# Engineering a nanobody against a globin-sensor protein

The target is a globin-sensor domain-containing protein from Xanthobacteraceae: MATPPDAETVSAPAAPLDFERLVAAVLPLDHYHRELEPLLPDLVRIVQLNDQLNGAFRRIADRAGFAEGGEVERKHLGDDAEAVHTFFEYVYFASPAFLSTVGEWPLGGVRG

The starting nanobody, numbered sequentially rather than by an antibody scheme: EVQLVESGGGLVQPGGSLRLSCAASGFTLSNYVAAWFRQAPGKEREFVAESLFERLIRYGASVVGRFTMSRDDSKNTVYLQMNSLRAEDTAVYYCAAKSIINIFGDYDYWGQGTLVTVSS

A model of the two together, with the target as the first chain:
Amino acid sequence: MATPPDAETVSAPAAPLDFERLVAAVLPLDHYHRELEPLLPDLVRIVQLNDQLNGAFRRIADRAGFAEGGEVERKHLGDDAEAVHTFFEYVYFASPAFLSTVGEWPLGGVRG
Amino acid sequence: EVQLVESGGGLVQPGGSLRLSCAASGFTLSNYVAAWFRQAPGKEREFVAESLFERLIRYGASVVGRFTMSRDDSKNTVYLQMNSLRAEDTAVYYCAAKSIINIFGDYDYWGQGTLVTVSS
């Protein structure tokens, strides 16, 4: 007897992640967190629109048990650590904080 | 059909200023990274600036402090204000765009370029 697949038990997506909270929890782990904090809405927008970053942040949340109230720690970055840092660094070099240092720059390049 | 059209190039003396425009059609810039590149004769194409949203702008080391990029998403247009121009800024300037979905990837759309000549 074939029963219809039980939609309730099929790997339904976890409860929707609060990406605003998630990105805000990950950001303090990065070197540029102070400069990027005012740009949190922009960071969230990019993470939501970019498939690779979306996946990376979802994996971090899963490792941390974030949807269940877990706190994100550096260890939860796992294999996604490089992608996350590269993303934050990319945005940092586009940030107003970096641009305010424009006459003083030989550090931090377009070719990050 | 997607199109990027640059304008504003011309002849200018060293120390002078010039403003380039790039009008986009066939897509909406609001979810795109827009950029300026340049290519001088006999040289490789060089990154000049890129804009991710209205206030996230990166500059190449050779132009930072002298060039200012801006965008007006309501007019689907990006701009490059070039100040303190030098002879080495002589190049064809290209507008380019890529979707933010592939932010670390290559630019998908390119204009045909506008020539800037900095000469006495």
């Amino acid at each position: 007897m074939a029963t219809p697949p039980d939609a309730e038990t099929v790997s339904a997506p976890a409860a929707p992640l609060d990406f605003e909270r998630l990105v805000a929890a990950v950001l303090p782990l990065d070197h540029y967190h102070r400069e990027l904090e005012p740009l949190l809405p922009d960071l969230v927008r990019i993470v939501q629109l970019n498939d690779q970053l979306n996946g990376a942040f979802r994996r971090i949340a899963d490792r941390a048990g974030f949807a269940e109230g877990g706190e994100v720690e550096r260890k939860h970055l796992g294999d996604d650590a490089e992608a996350v840092h590269t993303f934050f660094e990319y945005v940092y070099f586009a940030s107003p904080a970096f641009l305010s240092t424009v006459g003083e720059w030989p550090l931090g390049g377009v070719r990050g | 059909e997607v199109q990027l059209v640059e304008s504003g190039g011309g002849l200018v003396q060293p120390g002078g200023s010039l403003r380039l425009s790039c009008a986009a059609s066939g897509f909406t810039l609001s979810n795109y990274v827009a950029a300026w590149f340049r290519q001088a004769p006999g040289k490789e194409r060089e990154f000049v600036a890129e804009s991710l949203f209205e206030r996230l702008i990166r500059y190449g080391a050779s132009v930072v402090g002298r060039f200012t990029m801006s965008r007006d998403d309501s007019k689907n247009t990006v701009y490059l204000q070039m100040n303190s121009l030098r002879a080495e800024d002589t190049a064809v300037y290209y507008c380019a765009a890529k979707s933010i979905i592939n932010i670390f990837g290559d630019y998908d759309y390119w204009g045909q370029g506008t020539l800037v000549t900095v000469s006495s």

The site is largely helical. On one side, target Asp42, Arg45 and Asn50 lie among nonpolar Leu39, Ile46 and Leu49. On the other, target Phe87, Tyr90, Val91, Phe93 and Ala94 form a hydrophobic surface. The nanobody's CDR2 and CDR3 loops reach both sides, while CDR1 meets target Arg45.

All structures and binding changes here are computed, not measured. Each mutant is built on and compared with the parent sequence, the best design so far.

## CDR2 and the hydrophobic surface

The first mutant combines Phe53Leu, Ile101Lys and Phe104Ala. Phe53 rests against target Asp42, Arg45 and Ile46, the Ile101 backbone hydrogen-bonds to target Asn50, and Phe104 covers target Thr86, Phe87 and Tyr90. Predicted binding is diminished. No reliable pose emerges, perhaps because two aromatic contacts are removed together.

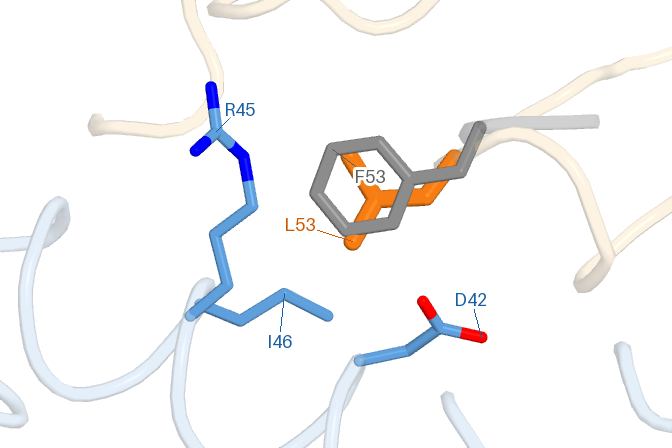
Phe53Leu, with the old side chain gray, the new one orange, and target Asp42, Arg45 and Ile46 blue. In every panel, a dashed line is a polar contact in that particular model; the text goes by what most predictions agree on, which may be fewer bonds.

Leu56Asp replaces a leucine nestled among target Leu39, Asp42, Val91 and Ala94. The mutant is predicted to bind far more loosely than the parent sequence. Its placement is uncertain, but a carboxylate probably suits neither the nonpolar neighbors nor the target's aspartate.

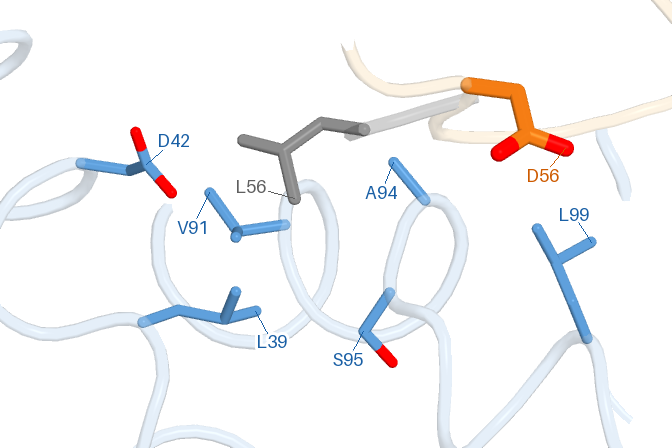
Leu56Asp, overlaid on the parent pose, with target Leu39, Asp42, Val91 and Ala94.

Phe53Trp, Tyr59Val and Ile100Lys alter the ring beside target Asp42, Arg45 and Ile46, the tyrosine on target Leu99, and the isoleucine on target Ile46 and Leu49. The prediction is a worse binder. Without a dependable structure, disrupted hydrophobic packing is only a plausible cause.

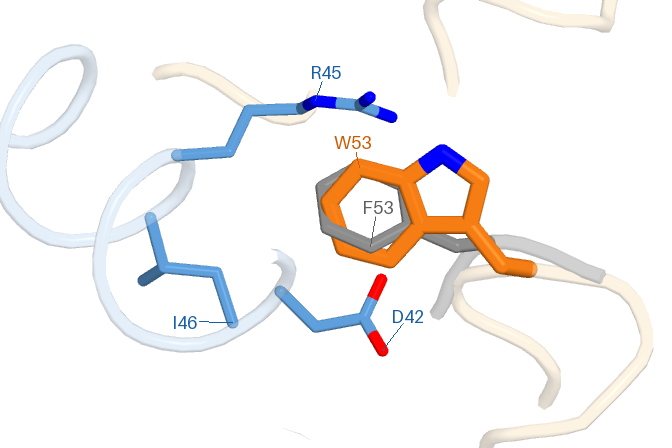
Phe53Trp beside target Asp42, Arg45 and Ile46.

Mutant Ser30Asn/Leu56Pro changes a serine whose backbone bonds to target Arg45, along with the leucine on target Leu39 and Val91. Modelled binding is diminished, and the pose is unresolved. Proline may remove packing or distort the neighboring backbone bond from Ile57 to target Ala94.

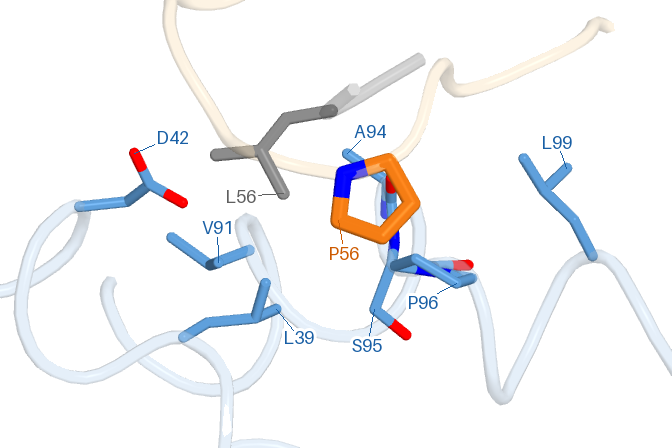
Leu56Pro, overlaid on the parent pose, with target Leu39, Asp42, Val91 and Ala94.

Here Leu56Tyr is examined alone, in the same niche between target Leu39, Val91 and Ala94. It reduces predicted binding. No trustworthy pose results, but the niche may fit a branched aliphatic group better than a long, polar-tipped ring.

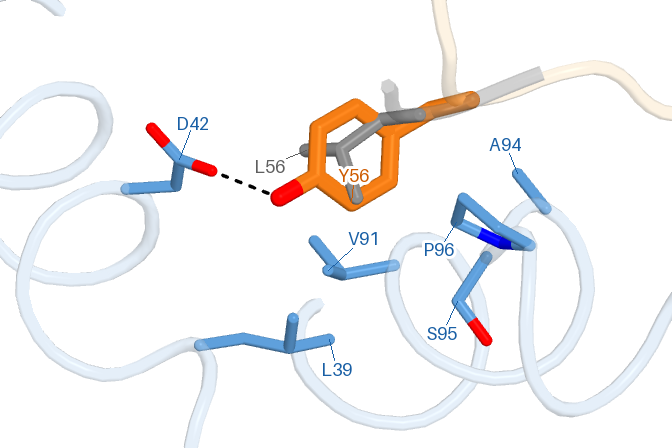
Leu56Tyr among target Leu39, Asp42, Val91 and Ala94.

Phe53Asp and Ile101Gly remove the ring on target Asp42, Arg45 and Ile46 and the side chain of a residue whose backbone bonds to target Asn50. Binding is predicted to be far tighter, and this mutant becomes the parent sequence. Gly101 keeps the backbone bond, Leu52 shifts from target Ile46 to Tyr90, and Arg55 adds packing against target Asp42. Asp53 sits near that same negative charge, which is normally unfavorable, so its contacts do not explain the gain. The loops may settle better, although neither mutation can be credited alone.

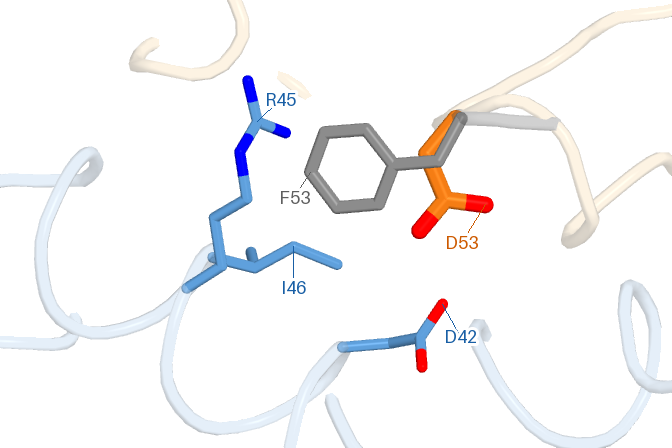
Phe53Asp beside target Asp42, Arg45 and Ile46.

## The charged patch and target Tyr90

Asn31Glu and Arg55Asn come next. Asn31 grazes target Arg45 and Leu49, while Arg55 forms a salt bridge with target Asp42, lies against target Leu39 and bonds to the target's Pro38 backbone. The result is a weaker predicted binder. Both new residues make only glancing contacts, and the lost salt bridge is a likely contributor.

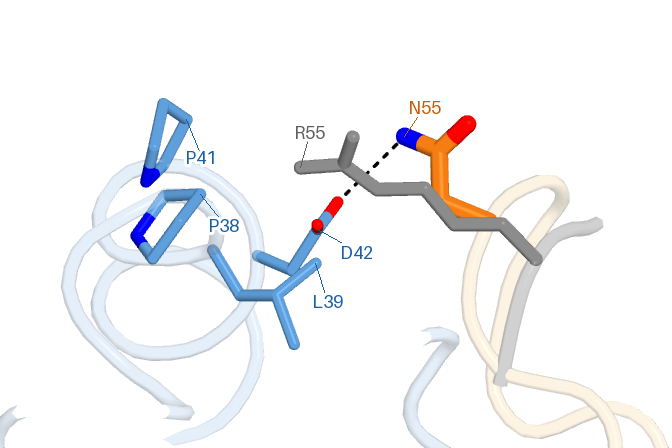
Arg55Asn near target Pro38, Leu39, Pro41 and Asp42.

Mutant Leu52Asn/Arg58Ile/Phe104Tyr changes two residues on target Tyr90, plus the arginine lying across target Phe93 and Ala94. Computed binding is greatly diminished. The complex cannot be placed reliably; added polar groups may be costly on this hydrophobic surface.

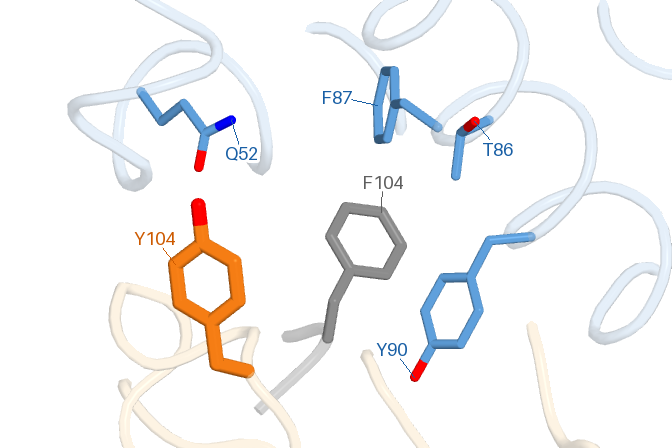
Phe104Tyr, overlaid on the parent pose, with target Thr86, Phe87 and Tyr90.

Here Asn31Ile and Ile100Trp are examined. Asn31 brushes target Arg45 and Leu49, and Ile100 sits on target Ile46 and Leu49. Predicted binding falls sharply. Trp100 keeps the old contacts and also reaches target Arg45, but Ile31 has no stable partner, and Arg55 and Phe104 lose some packing. The bulky indole may displace the rest of the interface.

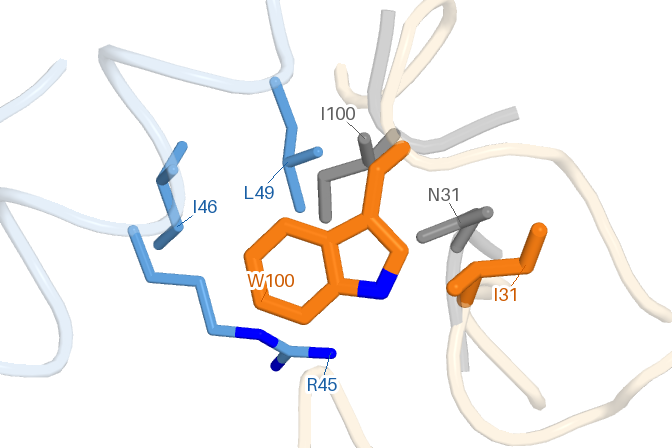
Ile100Trp and Asn31Ile with target Arg45, Ile46 and Leu49.

Leu52Asp, Arg58Tyr and Phe104Leu revisit the residues covering target Thr86, Tyr90, Phe93 and Ala94. The mutant is expected to bind much more loosely than the parent sequence. Its geometry is uncertain, though burying a charge at position 52 could contribute.

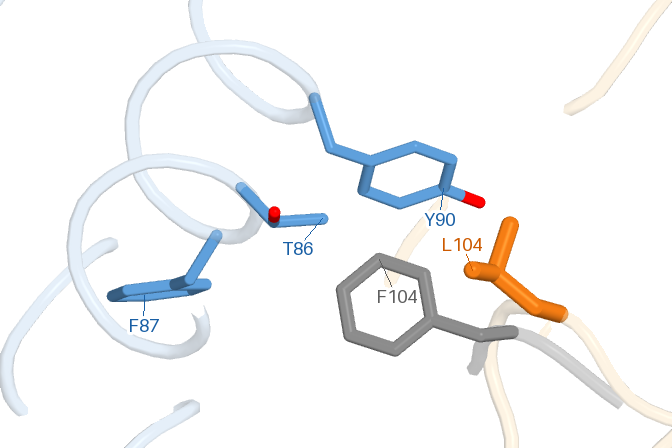
Phe104Leu, overlaid on the parent pose, with target Thr86, Phe87 and Tyr90.

Asp53Phe and Gly101Ser replace the aspartate near target Asp42 and the glycine bonded to target Asn50. The prediction is a worse binder. Phe53 regains target Arg45 and Ile46, and Ser101 keeps the backbone bond, but Arg55 loses its packing against target Asp42. Contacts gained at one position may thus come at a neighbor's expense, though the two mutations' effects remain inseparable.

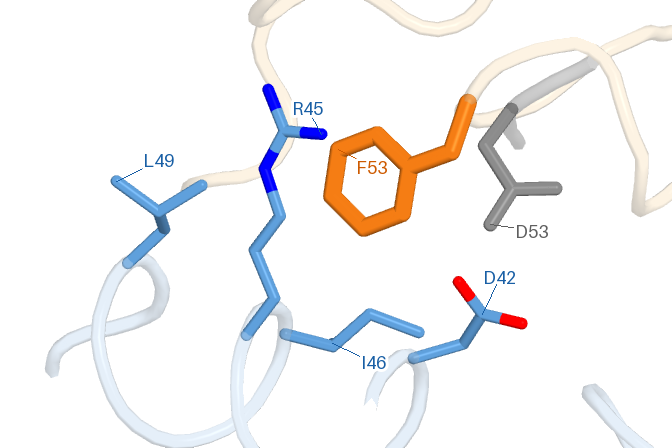
Asp53Phe with target Asp42, Arg45, Ile46 and Leu49.

Mutant Glu50Pro/Asp53Tyr/Ile103Val alters the glutamate hydrogen-bonded to target Tyr90, the aspartate near target Asp42, and the isoleucine against that same tyrosine. Modelled binding is strongly diminished, with no clear pose. Proline cannot supply the glutamate's hydrogen bond and may also disturb the nanobody's strand.

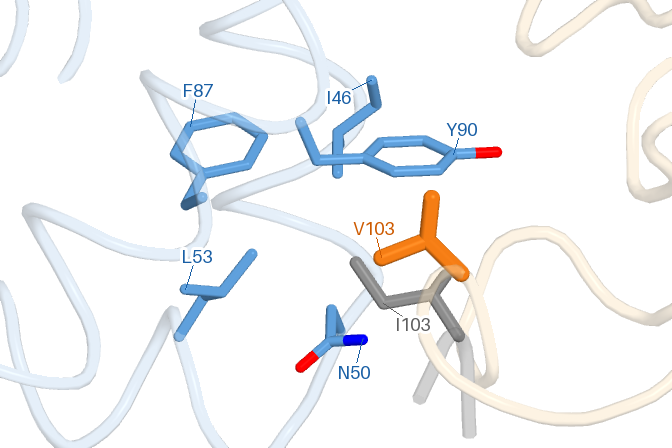
Ile103Val with target Ile46, Asn50, Phe87 and Tyr90.

Here Asp53Ile, beside target Asp42, is paired with Phe104Glu, which replaces the ring on target Thr86 and Tyr90. Together they greatly reduce predicted binding. Ile53 contacts target Asp42, Glu104 only skims target Thr86, and Arg55 loses its packing and its bond to target Pro38. Both the missing ring and the disturbed arginine probably matter.

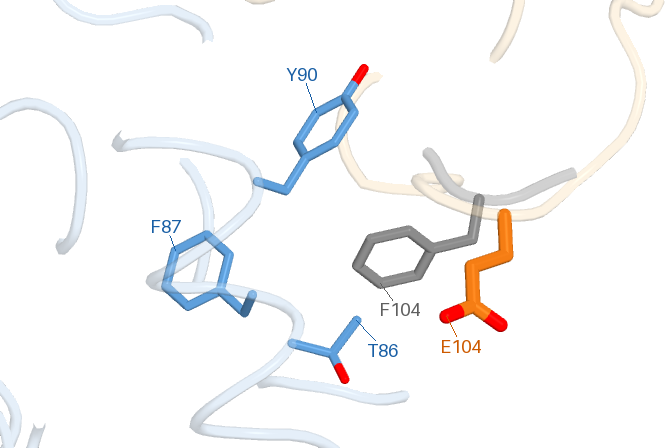
Phe104Glu with target Thr86, Phe87 and Tyr90.

## Backbone contacts and the CDR2 loop

Leu29Phe, Ser30Asn and Ile57Thr are introduced together. Leu29 has no lasting target contact, while the backbones of Ser30 and Ile57 bond to target Arg45 and Ala94, respectively. Binding is predicted to be tighter, and all three mutations enter the parent sequence. Both bonds persist, and Phe29 still has no steady partner. Leu56 gains target Ser95, while Arg55 and Arg58 shed some packing. These contacts offer no clear explanation for the gain.

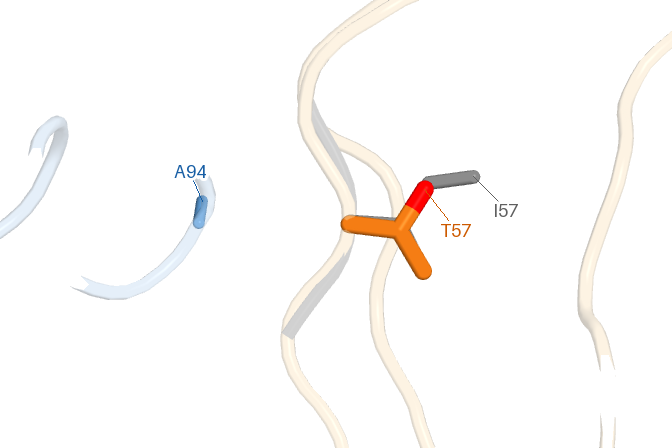
Ile57Thr beside target Ala94.

Leu52Pro alone changes a CDR2 residue resting on target Tyr90. The prediction is a better binder, and the proline is carried forward. Pro52 keeps the contact and Glu50 now also presses against the tyrosine, although Leu56 loses target Asp42 and Ser95. Proline restricts backbone motion and may hold the loop in a suitable shape.

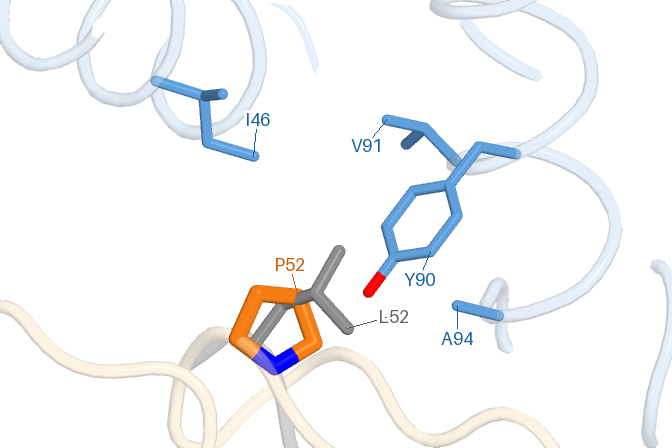
Leu52Pro with target Ile46, Tyr90, Val91 and Ala94.

## Side chains across the three loops

Mutant Leu56His/Asn102Gly changes the leucine on target Leu39, Val91 and Ala94 and an asparagine just reaching target Asn50. Computed binding is greatly diminished. No convincing pose is found, but histidine is probably too polar for the leucine's niche.

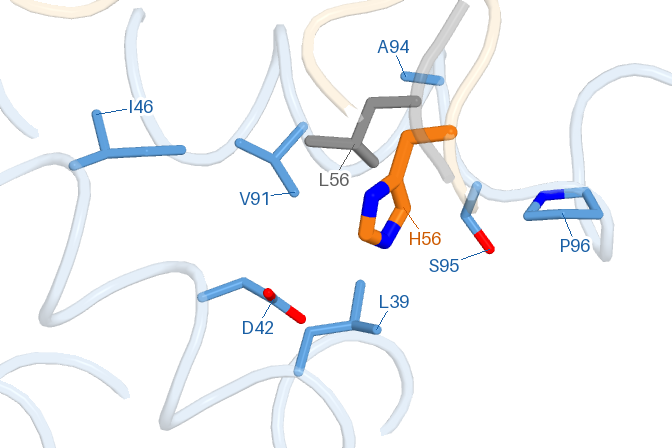
Leu56His among target Leu39, Asp42, Val91 and Ala94.

Here Asp53Glu lengthens the acid near target Asp42, while Leu56Arg replaces the leucine on target Leu39, Val91 and Ala94. Predicted binding drops steeply. The arrangement is unresolved; any attraction between arginine and target Asp42 apparently fails to compensate for the changes.

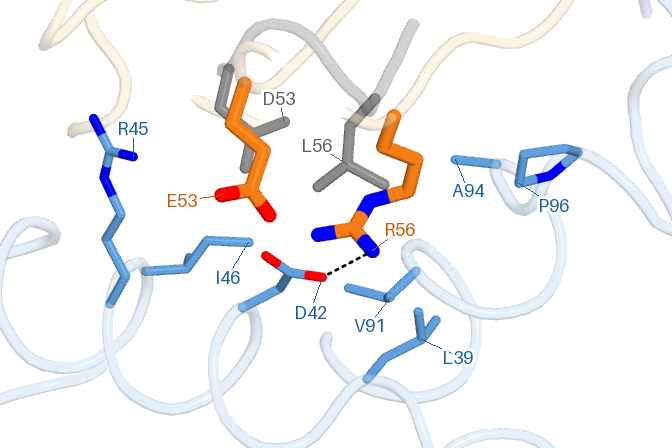
Leu56Arg and Asp53Glu with target Leu39, Asp42, Arg45 and Val91.

Arg55Ala, Asn102Tyr and Phe104Leu affect, respectively, the salt bridge to target Asp42, a faint contact with target Asn50, and the ring on target Thr86, Phe87 and Tyr90. Binding is expected to be far looser than for the parent sequence. All three replacements make only marginal contact, suggesting that nothing makes up for the lost bridge and aromatic packing.

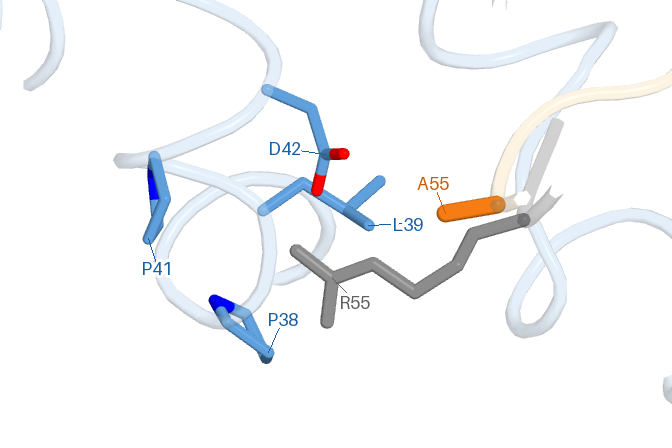
Arg55Ala near target Pro38, Leu39, Pro41 and Asp42.

Asn31Leu, Glu50Phe and Ile103Tyr change an asparagine now bonded to target Arg45 and touching target Leu49, plus two partners of target Tyr90. The prediction is a much worse binder, without a settled pose. Two side-chain hydrogen bonds are forfeited, and the new rings may crowd the target's tyrosine.

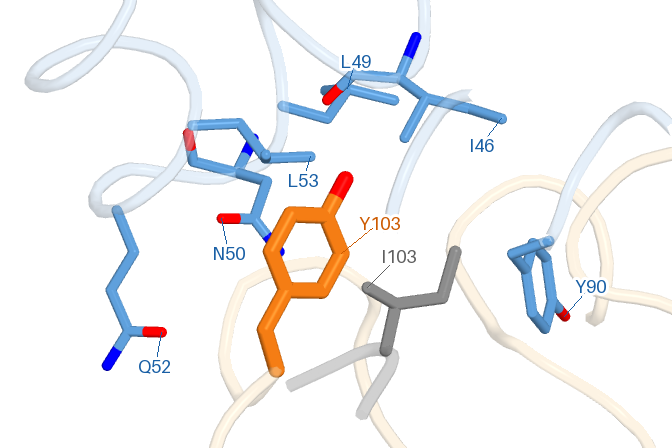
Ile103Tyr, overlaid on the parent pose, with target Ile46, Leu49, Asn50 and Tyr90.

## The whole interface

The best design carries Leu29Phe, Ser30Asn, Leu52Pro, Phe53Asp, Ile57Thr and Ile101Gly. Its interface is modelled with confidence, and it is predicted to bind far better than the starting nanobody.

Its sequence: EVQLVESGGGLVQPGGSLRLSCAASGFTFNNYVAAWFRQAPGKEREFVAESPDERLTRYGASVVGRFTMSRDDSKNTVYLQMNSLRAEDTAVYYCAAKSIGNIFGDYDYWGQGTLVTVSS

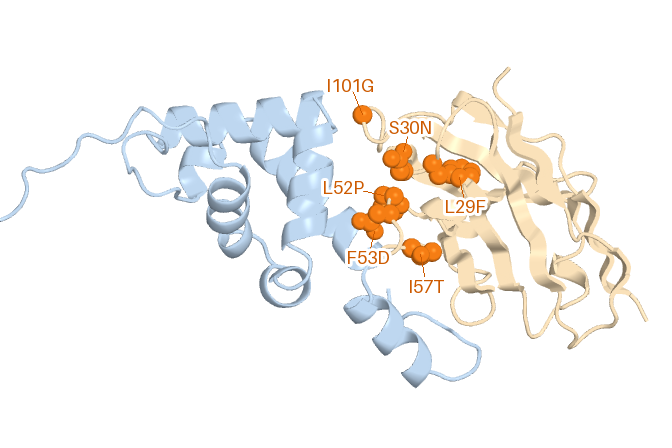
The final complex, with the target pale blue, the binder pale orange, and side chains that differ from the start as orange spheres.

The predictions favor a binder with well-fitted hydrophobic side chains: Leu56 on target Leu39, Val91 and Ala94, Ile100 on target Ile46 and Leu49, and Pro52, Ile103 and Phe104 around target Tyr90. They also favor keeping the polar links from Glu50 to target Tyr90, Arg55 to target Asp42, and Asn31 to target Arg45. Only positions 52 and 56 are tested singly, so the other preferences are inferred from combinations.

Positions 30, 57 and 101 bond through their backbones and can accept different side chains. Asp53 with Gly101 is favored as a pair, despite the target's nearby negative charge. The changes to avoid, on these predictions, are charged, polar or bulky replacements for Leu56, large rings at positions 50, 100 and 103, and combinations that give up Arg55 or Phe104.